# Minibinder substitutions against a putative VirB7 lipoprotein

The target is the type IV secretion system putative lipoprotein VirB7 from Mucilaginibacter, possibly a single domain of it.

Target sequence: MRKIFLFAFAALALTACNDPKSQEKAILDDVIKIHDSVMTYDDQLMHNKMKLDTLMNIAKNEEAKARIKDLVGRLNKADSSMSNWMNKFDAAQKGKSHTEIMNYLSEQKKQVKAIDSVVKSAVTESAEYLKPFKK

Starting binder: QESEDDIKKDILRHIFFYLRILRALLEEAKDDDDDDDDDDELISRIVDSVIHLINMFEKRVENNENPSSEIKRLLREFVHMLIELLPSL

Structure prediction before any mutation:
Amino acid sequence: MRKIFLFAFAALALTACNDPKSQEKAILDDVIKIHDSVMTYDDQLMHNKMKLDTLMNIAKNEEAKARIKDLVGRLNKADSSMSNWMNKFDAAQKGKSHTEIMNYLSEQKKQVKAIDSVVKSAVTESAEYLKPFKK
Amino acid sequence: QESEDDIKKDILRHIFFYLRILRALLEEAKDDDDDDDDDDELISRIVDSVIHLINMFEKRVENNENPSSEIKRLLREFVHMLIELLPSL
């Protein structure tokens, strides 16, 4: 009796995993989880930009100014990349086949992972620069 | 330099991102004869994210600022999408 129940549970799980709509939703969920993880950096991204803008106002040498400009530019580019991606993201996929939807979402997962790397890098690099200026 | 309007636009764009996904999921559920618990969990998480962002947006707006024409446009889109979703929620 226990062996039959375990076999039935395994068969049910395999059927649910192979359902085309369940597969689409699973990869969509992965995409949203990555997006949500990236969004946890928004406060630090904005905070670092504000600190760098303040340091730019009091910077005295050209090397410091150039580094601050570069860091702010990277933070702005990271933020723009996420905003542009969100604006273009098509969750509905109306009229698309299962294969088309899976290909689209797989590509979106790659893109949002790349944005994750860009955001984390920009935040990490600006945070390292800001370390000596703790407030 | 980012303005308060830029921050408000960004919050609204994030809200629209989630609302477009919600609309897609709820339209699919109407056409599906199976109730899927995985849909319920994903929908619940997205709703929580929208509520969080709505609270952030309201906090920014409570200073009685005159919003730009683009913020007014985004607010109209936001309200329209919520009305479309209410019968499903």
């Amino acid at each position: 009796m226990r062996k039959i129940f375990l076999f039935a549970f395994a068969a049910l799980a395999l059927t649910a995993c192979n359902d085309p709509k369940s597969q689409e939703k699973a990869i969509l969920d992965d995409v949203i989880k990555i997006h949500d993880s990236v969004m946890t950096y928004d406060d630090q991204l904005m905070h670092n930009k504000m600190k760098l803008d303040t340091l730019m106002n009091i910077a005295k040498n050209e090397e410091a100014k150039a580094r601050i400009k570069d860091l702010v530019g990277r933070l702005n580019k990271a933020d723009s990349s996420m905003s542009n991606w969100m604006n273009k993201f098509d969750a509905a996929q109306k009229g698309k086949s299962h294969t088309e939807i899976m290909n689209y979402l797989s590509e979106q997962k790659k893109q949002v992972k790349a944005i994750d790397s860009v955001v984390k890098s920009a935040v990490t690099e600006s945070a390292e620069y800001l370390k000596p200026f703790k407030k | 330099q980012e303005s308060e309007d830029d921050i408000k636009k960004d919050i609204l764009r994030h809200i629209f991102f989630y609302l477009r996904i919600l609309r897609a999921l709820l339209e699919e559920a109407k056409d599906d004869d199976d109730d899927d618990d995985d849909d319920d969990e994903l929908i619940s998480r997205i709703v929580d994210s929208v509520i969080h962002l709505i609270n952030m947006f309201e906090k920014r707006v409570e200073n009685n600022e005159n919003p730009s024409s683009e913020i007014k446009r985004l607010l109209r889109e936001f309200v329209h999408m919520l009305i479309e979703l209410l019968p499903s929620l």

All structures and outcomes here are computed, not measured, with each effect drawn from a comparison of predicted interfaces.

Trial 1. Phe17Val replaces a ring on the binder's first helix that rests against target His35, Trp85, Met86 and Phe89. Of the two, the working design is predicted to be the better binder by far. Val17 reaches only Met86, and nearby binder residues lose contacts too. Valine is probably too short to fill this largely aromatic pocket.

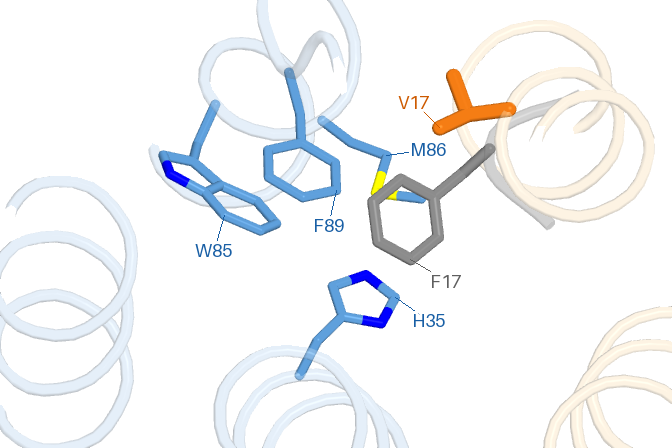
Phe17Val beside target His35, Trp85, Met86 and Phe89, with the old side chain gray, the new one orange and target residues blue. Here and below, any dashes link polar atoms that lie close in one sampled model; only those that persist from model to model count as bonds in the text.

Trial 2. His14Tyr is paired with Phe17Ala. Binder His14 lies against target Met39 and Met86, beside the Phe17 pocket. In silico, this looks like a large downgrade. The variant has no reliable placement on the target. Removing the Phe17 ring could be enough to explain this, leaving the effect of Tyr14 unknown.

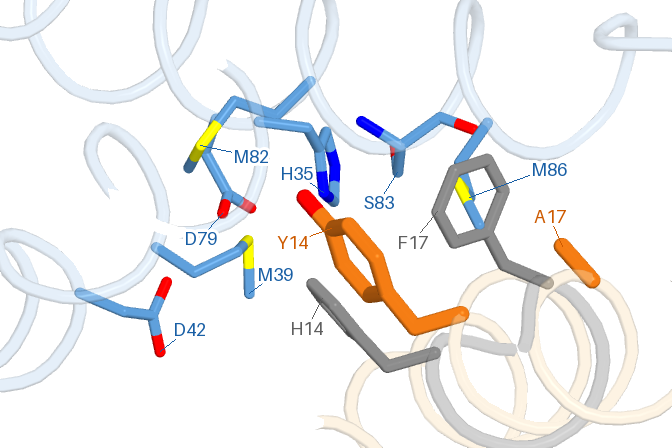
His14Tyr and Phe17Ala near target His35, Met39, Asp42 and Met86.

Trial 3. Asp10Trp comes with Arg60Tyr. Binder Asp10 sits near the like charges of target Asp42 and Asp79, while Arg60 makes no steady contact. The target is expected to find this an essentially unchanged partner. Trp10 hydrogen-bonds to target Asp42 and lies against Met46, and Tyr60 stays unengaged. The new contacts do not explain the lack of gain.

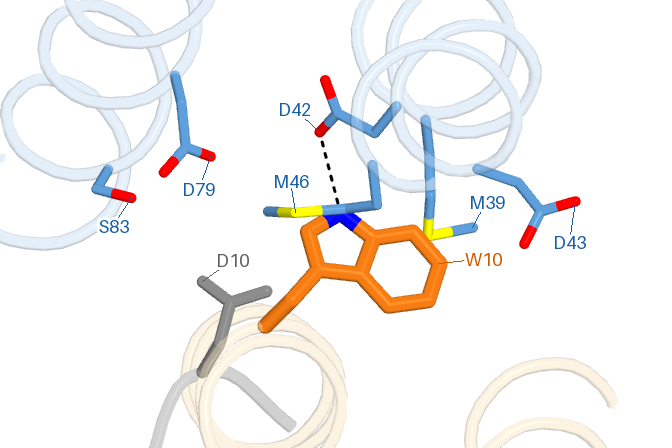
Asp10Trp near target Asp42, Met46 and Asp79.

Trial 4. His14Phe and Phe17Tyr alter the binder rings that flank target Met86. Together they are predicted to make binding far worse. The model cannot place the variant with confidence. Both positions stay aromatic, so a ring alone seems insufficient. The loss of histidine's polar nitrogens or a buried tyrosine hydroxyl could be responsible.

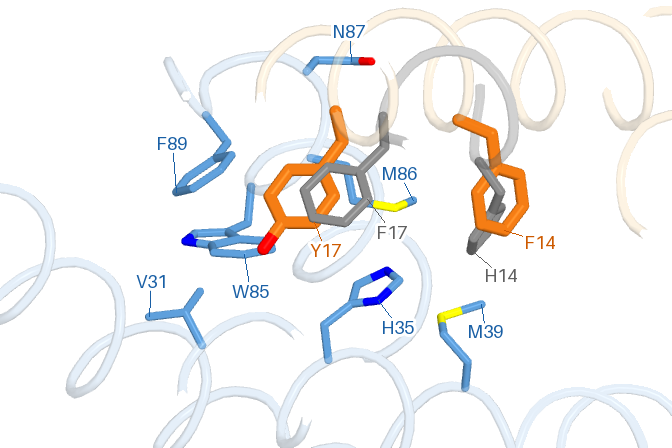
His14Phe and Phe17Tyr, laid onto the earlier design's pose, near target His35, Met39, Trp85, Met86 and Phe89.

Trial 5. Ser3Phe accompanies Asp10Ile on the first helix. Binder Ser3 has no steady partner, and Asp10 faces target Asp42 and Asp79. The pair is a predicted improvement and enters the working design. Phe3 covers target Met46, His47 and Met50, while Ile10 meets Asp42 and Met46. Added nonpolar contact and relief of charge repulsion may both help. Neither substitution is isolated, and removing that charge brought no gain in trial 3.

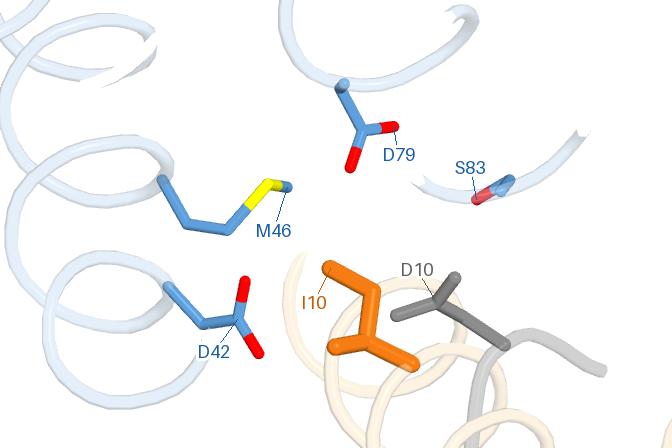
Asp10Ile near target Asp42, Met46, Asp79 and Ser83.

Trial 6. Phe3Leu is combined with Asp36Gly. Binder Phe3 covers target Met46, His47 and Met50, and binder Asp36 is a loop residue without steady contact. Against the working design, the variant roughly ties on predicted affinity. Leu3 keeps the same partners and Gly36 finds none, suggesting that this patch accepts an aliphatic side chain as readily as a ring.

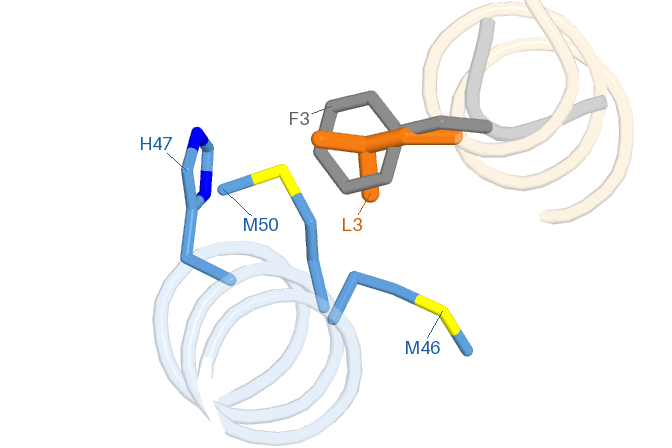
Phe3Leu against target Met46, His47 and Met50.

Trial 7. His14Met comes with Glu28His. In the working design, His14 hydrogen-bonds to target His35 and Asp42 and touches Met39 and Met86, while Glu28 forms salt bridges with target Lys21 and Lys25. Of the two designs, the working design is the better predicted binder. Met14 retains only the methionine contacts, and His28 just grazes target Ala92. Either loss of polar pairing could account for the drop.

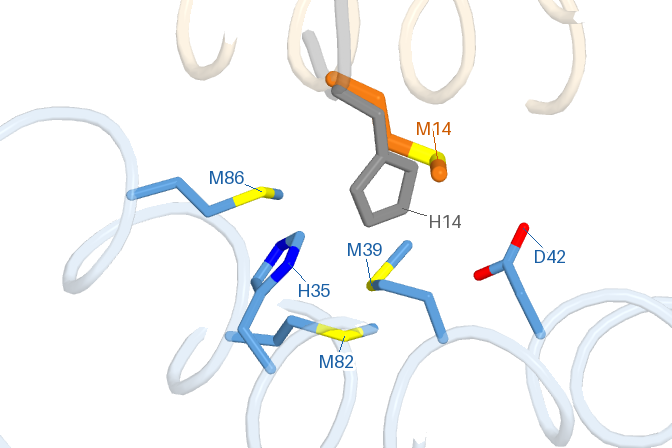
His14Met near target His35, Met39, Asp42 and Met86.

Trial 8. Phe17Asn puts a small amide where the binder's ring meets target His35, Trp85, Met86 and Phe89. Checked computationally, it looks like a large downgrade. Asn17 hydrogen-bonds to His35 and touches Met86 but loses Trp85 and Phe89. As with valine, the pocket is probably underfilled, and the hydrogen bond does not compensate.

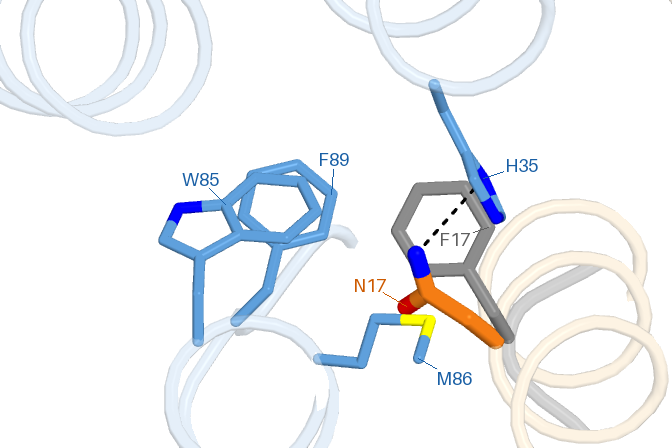
Phe17Asn beside target His35, Trp85, Met86 and Phe89.

Trial 9. Arg13Lys is paired with Asp36Asn. Binder Arg13 brushes target Ser83 and Met86, and the loop's Asp36 has no steady partner. The target should, by prediction, hold this variant about as tightly. Lys13 makes the same light contacts, and Asn36 skims target Ser22. Keeping the charge at a lightly engaged position plausibly changes little.

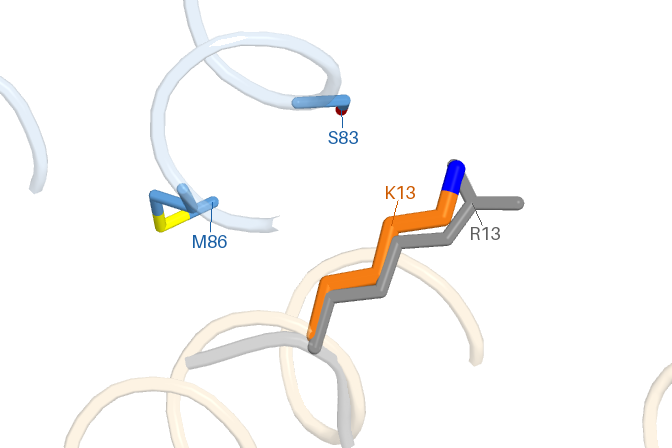
Arg13Lys near target Ser83 and Met86.

Trial 10. Tyr18Trp accompanies Asp36Ser in the binder's unengaged loop position. Binder Tyr18 lies against target His35 and Met39 and hydrogen-bonds to the target's own Asp36. The pair is computed to make binding worse. Trp18 keeps His35 and Met39 but loses the hydrogen bond, binder Asp6 and Ile10 leave target Met46, and Ser36 touches nothing steadily. Since the loop tolerated other substitutions, the bulky indole is the likelier cause.

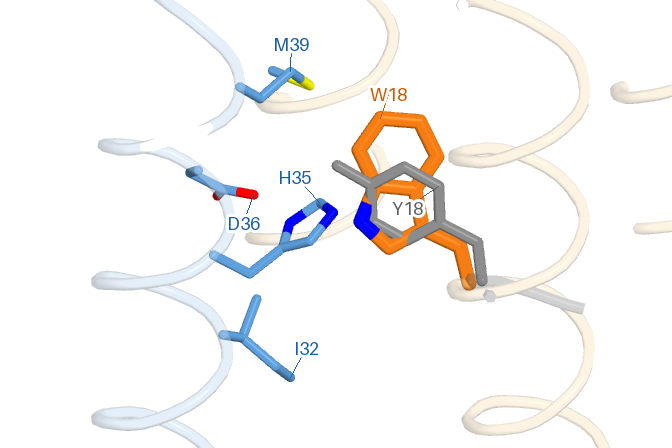
Tyr18Trp near target Ile32, His35, Asp36 and Met39.

Trial 11. Val50Leu enlarges a residue on the binder's second helix that has no steady target contact. It is predicted to be neutral. Leu50 also stays clear of the target, so the extra carbon presumably has nothing to add to the interface.

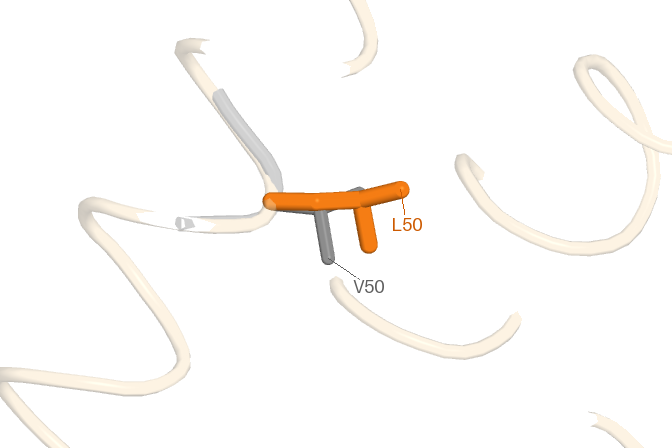
Val50Leu, with no target residue close enough to be drawn.

Trial 12. Arg45Lys changes a second-helix residue that forms a salt bridge with target Asp29 and sits near the like charge of Lys33. The variant about ties the working design on modelled affinity. Lys45 keeps the bridge and no longer approaches Lys33. Either positive side chain appears to serve.

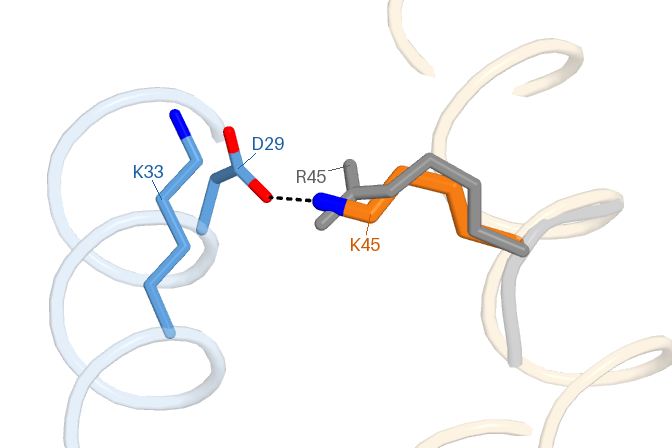
Arg45Lys near target Asp29 and Lys33.

Trial 13. Arg20Lys comes with Asp38Glu. Binder Arg20 hydrogen-bonds to the backbone of target Met86, and Asp38 grazes target Ser22. Neither the variant nor the working design is predicted to be the better binder. Lys20 bonds to the backbone of Met86, Asn87 and Phe89, Glu38 still grazes Ser22, and binder Ala24 loses target Ala92. The contacts do not settle why the added bonds bring no gain.

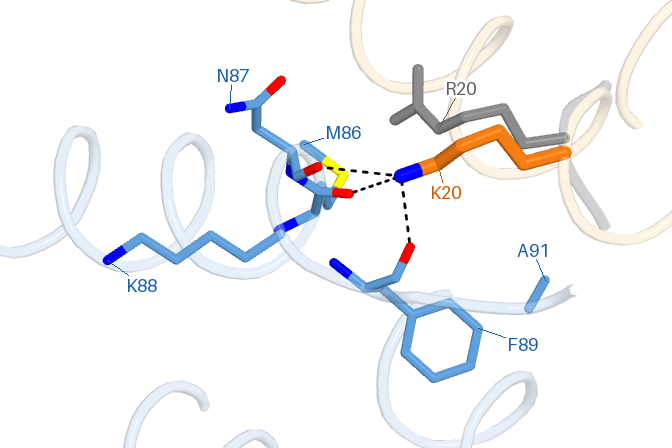
Arg20Lys near target Met86, Asn87, Lys88, Phe89 and Ala91.

Trial 14. Phe3Leu is now paired with Asp39Ser. Binder Phe3 covers target Met46, His47 and Met50, and binder Asp39 forms a salt bridge with target Lys25. In silico, this looks like a wash. Leu3 again holds the patch, and Ser39 hydrogen-bonds to Lys25, apparently an adequate replacement for the charge pair.

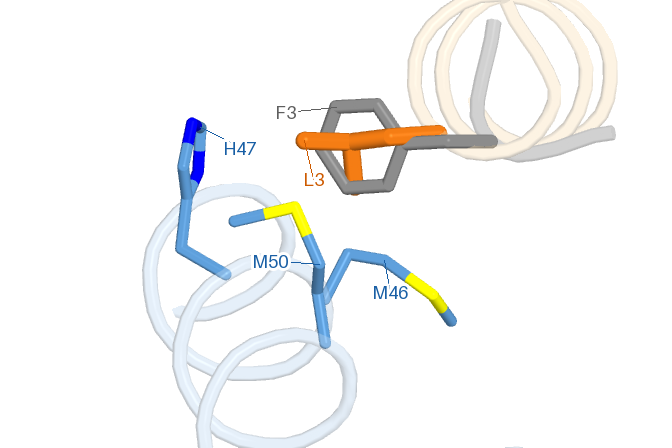
Phe3Leu beside target Met46, His47 and Met50.

Trial 15. Tyr18Phe accompanies Asp38Glu. Binder Tyr18 touches target His35 and Met39 and bonds to target Asp36, while binder Asp38 skims Ser22. The target is expected to find this an unchanged partner. Phe18 keeps only His35, and Glu38 remains at the margin. The hydroxyl seems dispensable, which points to tryptophan's size, more than the lost bond, in trial 10.

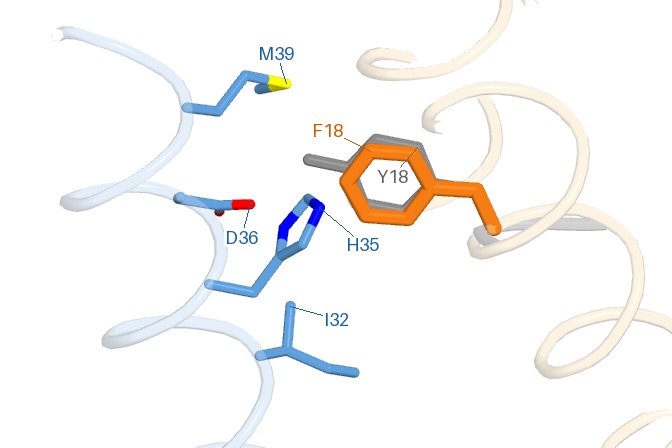
Tyr18Phe near target Ile32, His35, Asp36 and Met39.

Trial 16. Glu28Lys reverses a binder charge that pairs with target Lys21 and Lys25 but also lies near Glu24. It is predicted to bind no differently. Lys28 gives up the bridges and lightly touches target Ala91 and Ala92. Those bridges seem to contribute little on balance, making His14Met the likelier cause of the drop in trial 7.

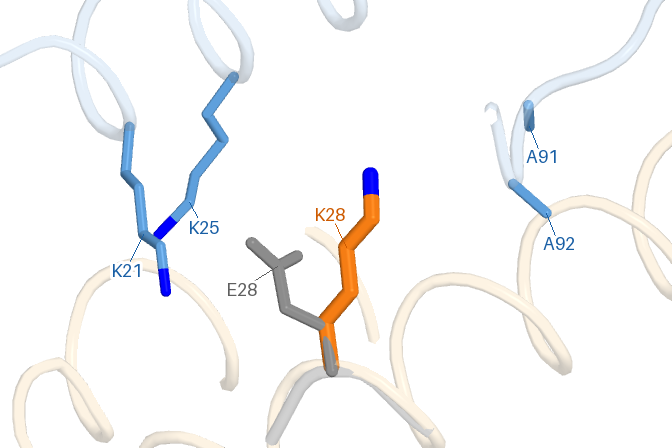
Glu28Lys near target Lys21, Lys25, Ala91 and Ala92.

Trial 17. Arg20Lys alone replaces the binder arginine that bonds to the backbone of target Met86. It is a predicted improvement and is carried forward. Lys20 bonds to the backbone of Met86, Asn87 and Phe89, while binder Ile7 gains target Met46 and Ala24 loses Ala92. The compact ammonium group probably suits the carbonyls exposed where this target helix ends. However, the same bonds gave no gain alongside Asp38Glu in trial 13, a difference the contacts leave unexplained.

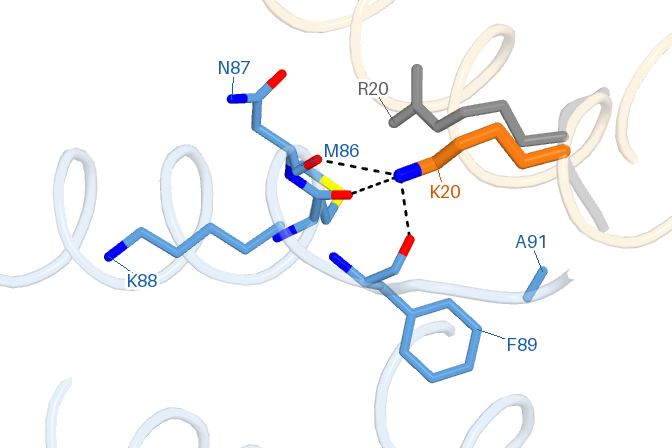
Arg20Lys beside target Met86, Asn87, Lys88, Phe89 and Ala91.

The best design overall carries Ser3Phe, Asp10Ile and Arg20Lys. It is predicted to bind better than the starting binder, with a confidently modelled interface.

Final binder: QEFEDDIKKIILRHIFFYLKILRALLEEAKDDDDDDDDDDELISRIVDSVIHLINMFEKRVENNENPSSEIKRLLREFVHMLIELLPSL

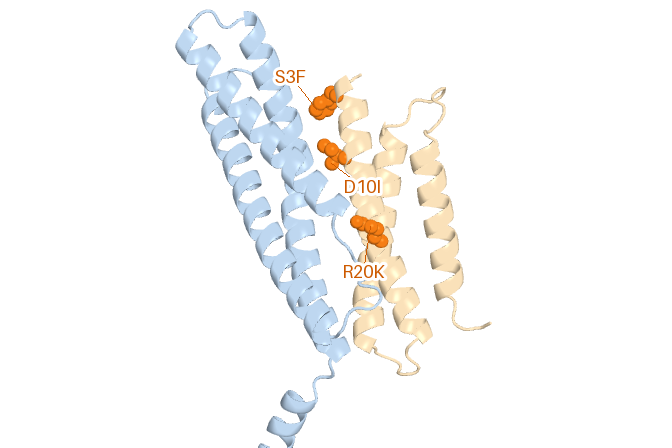
The final complex, with the target pale blue, the binder pale orange and the side chains that differ from the start shown as orange spheres.

The predictions favor an interface carried by the binder's first helix. Its clearest requirement is phenylalanine at position 17, against target His35, Trp85, Met86 and Phe89; small replacements, polar or not, fare far worse. Histidine is favored at 14, where it can bond to target His35 and Asp42, although its replacements were only tested in pairs. Position 18 accepts tyrosine or phenylalanine, while tryptophan is best avoided.

Around target Met46, the predictions favor phenylalanine or leucine at binder position 3 together with isoleucine at 10. Lysine at 20 is favored, more tentatively, for the target backbone from Met86 to Phe89. Peripheral salt bridges offer latitude: lysine serves at binder positions 28 and 45, and serine at 39. The substitutions tried at binder positions 36, 38, 50 and 60, which have little or no target contact, show no predicted benefit.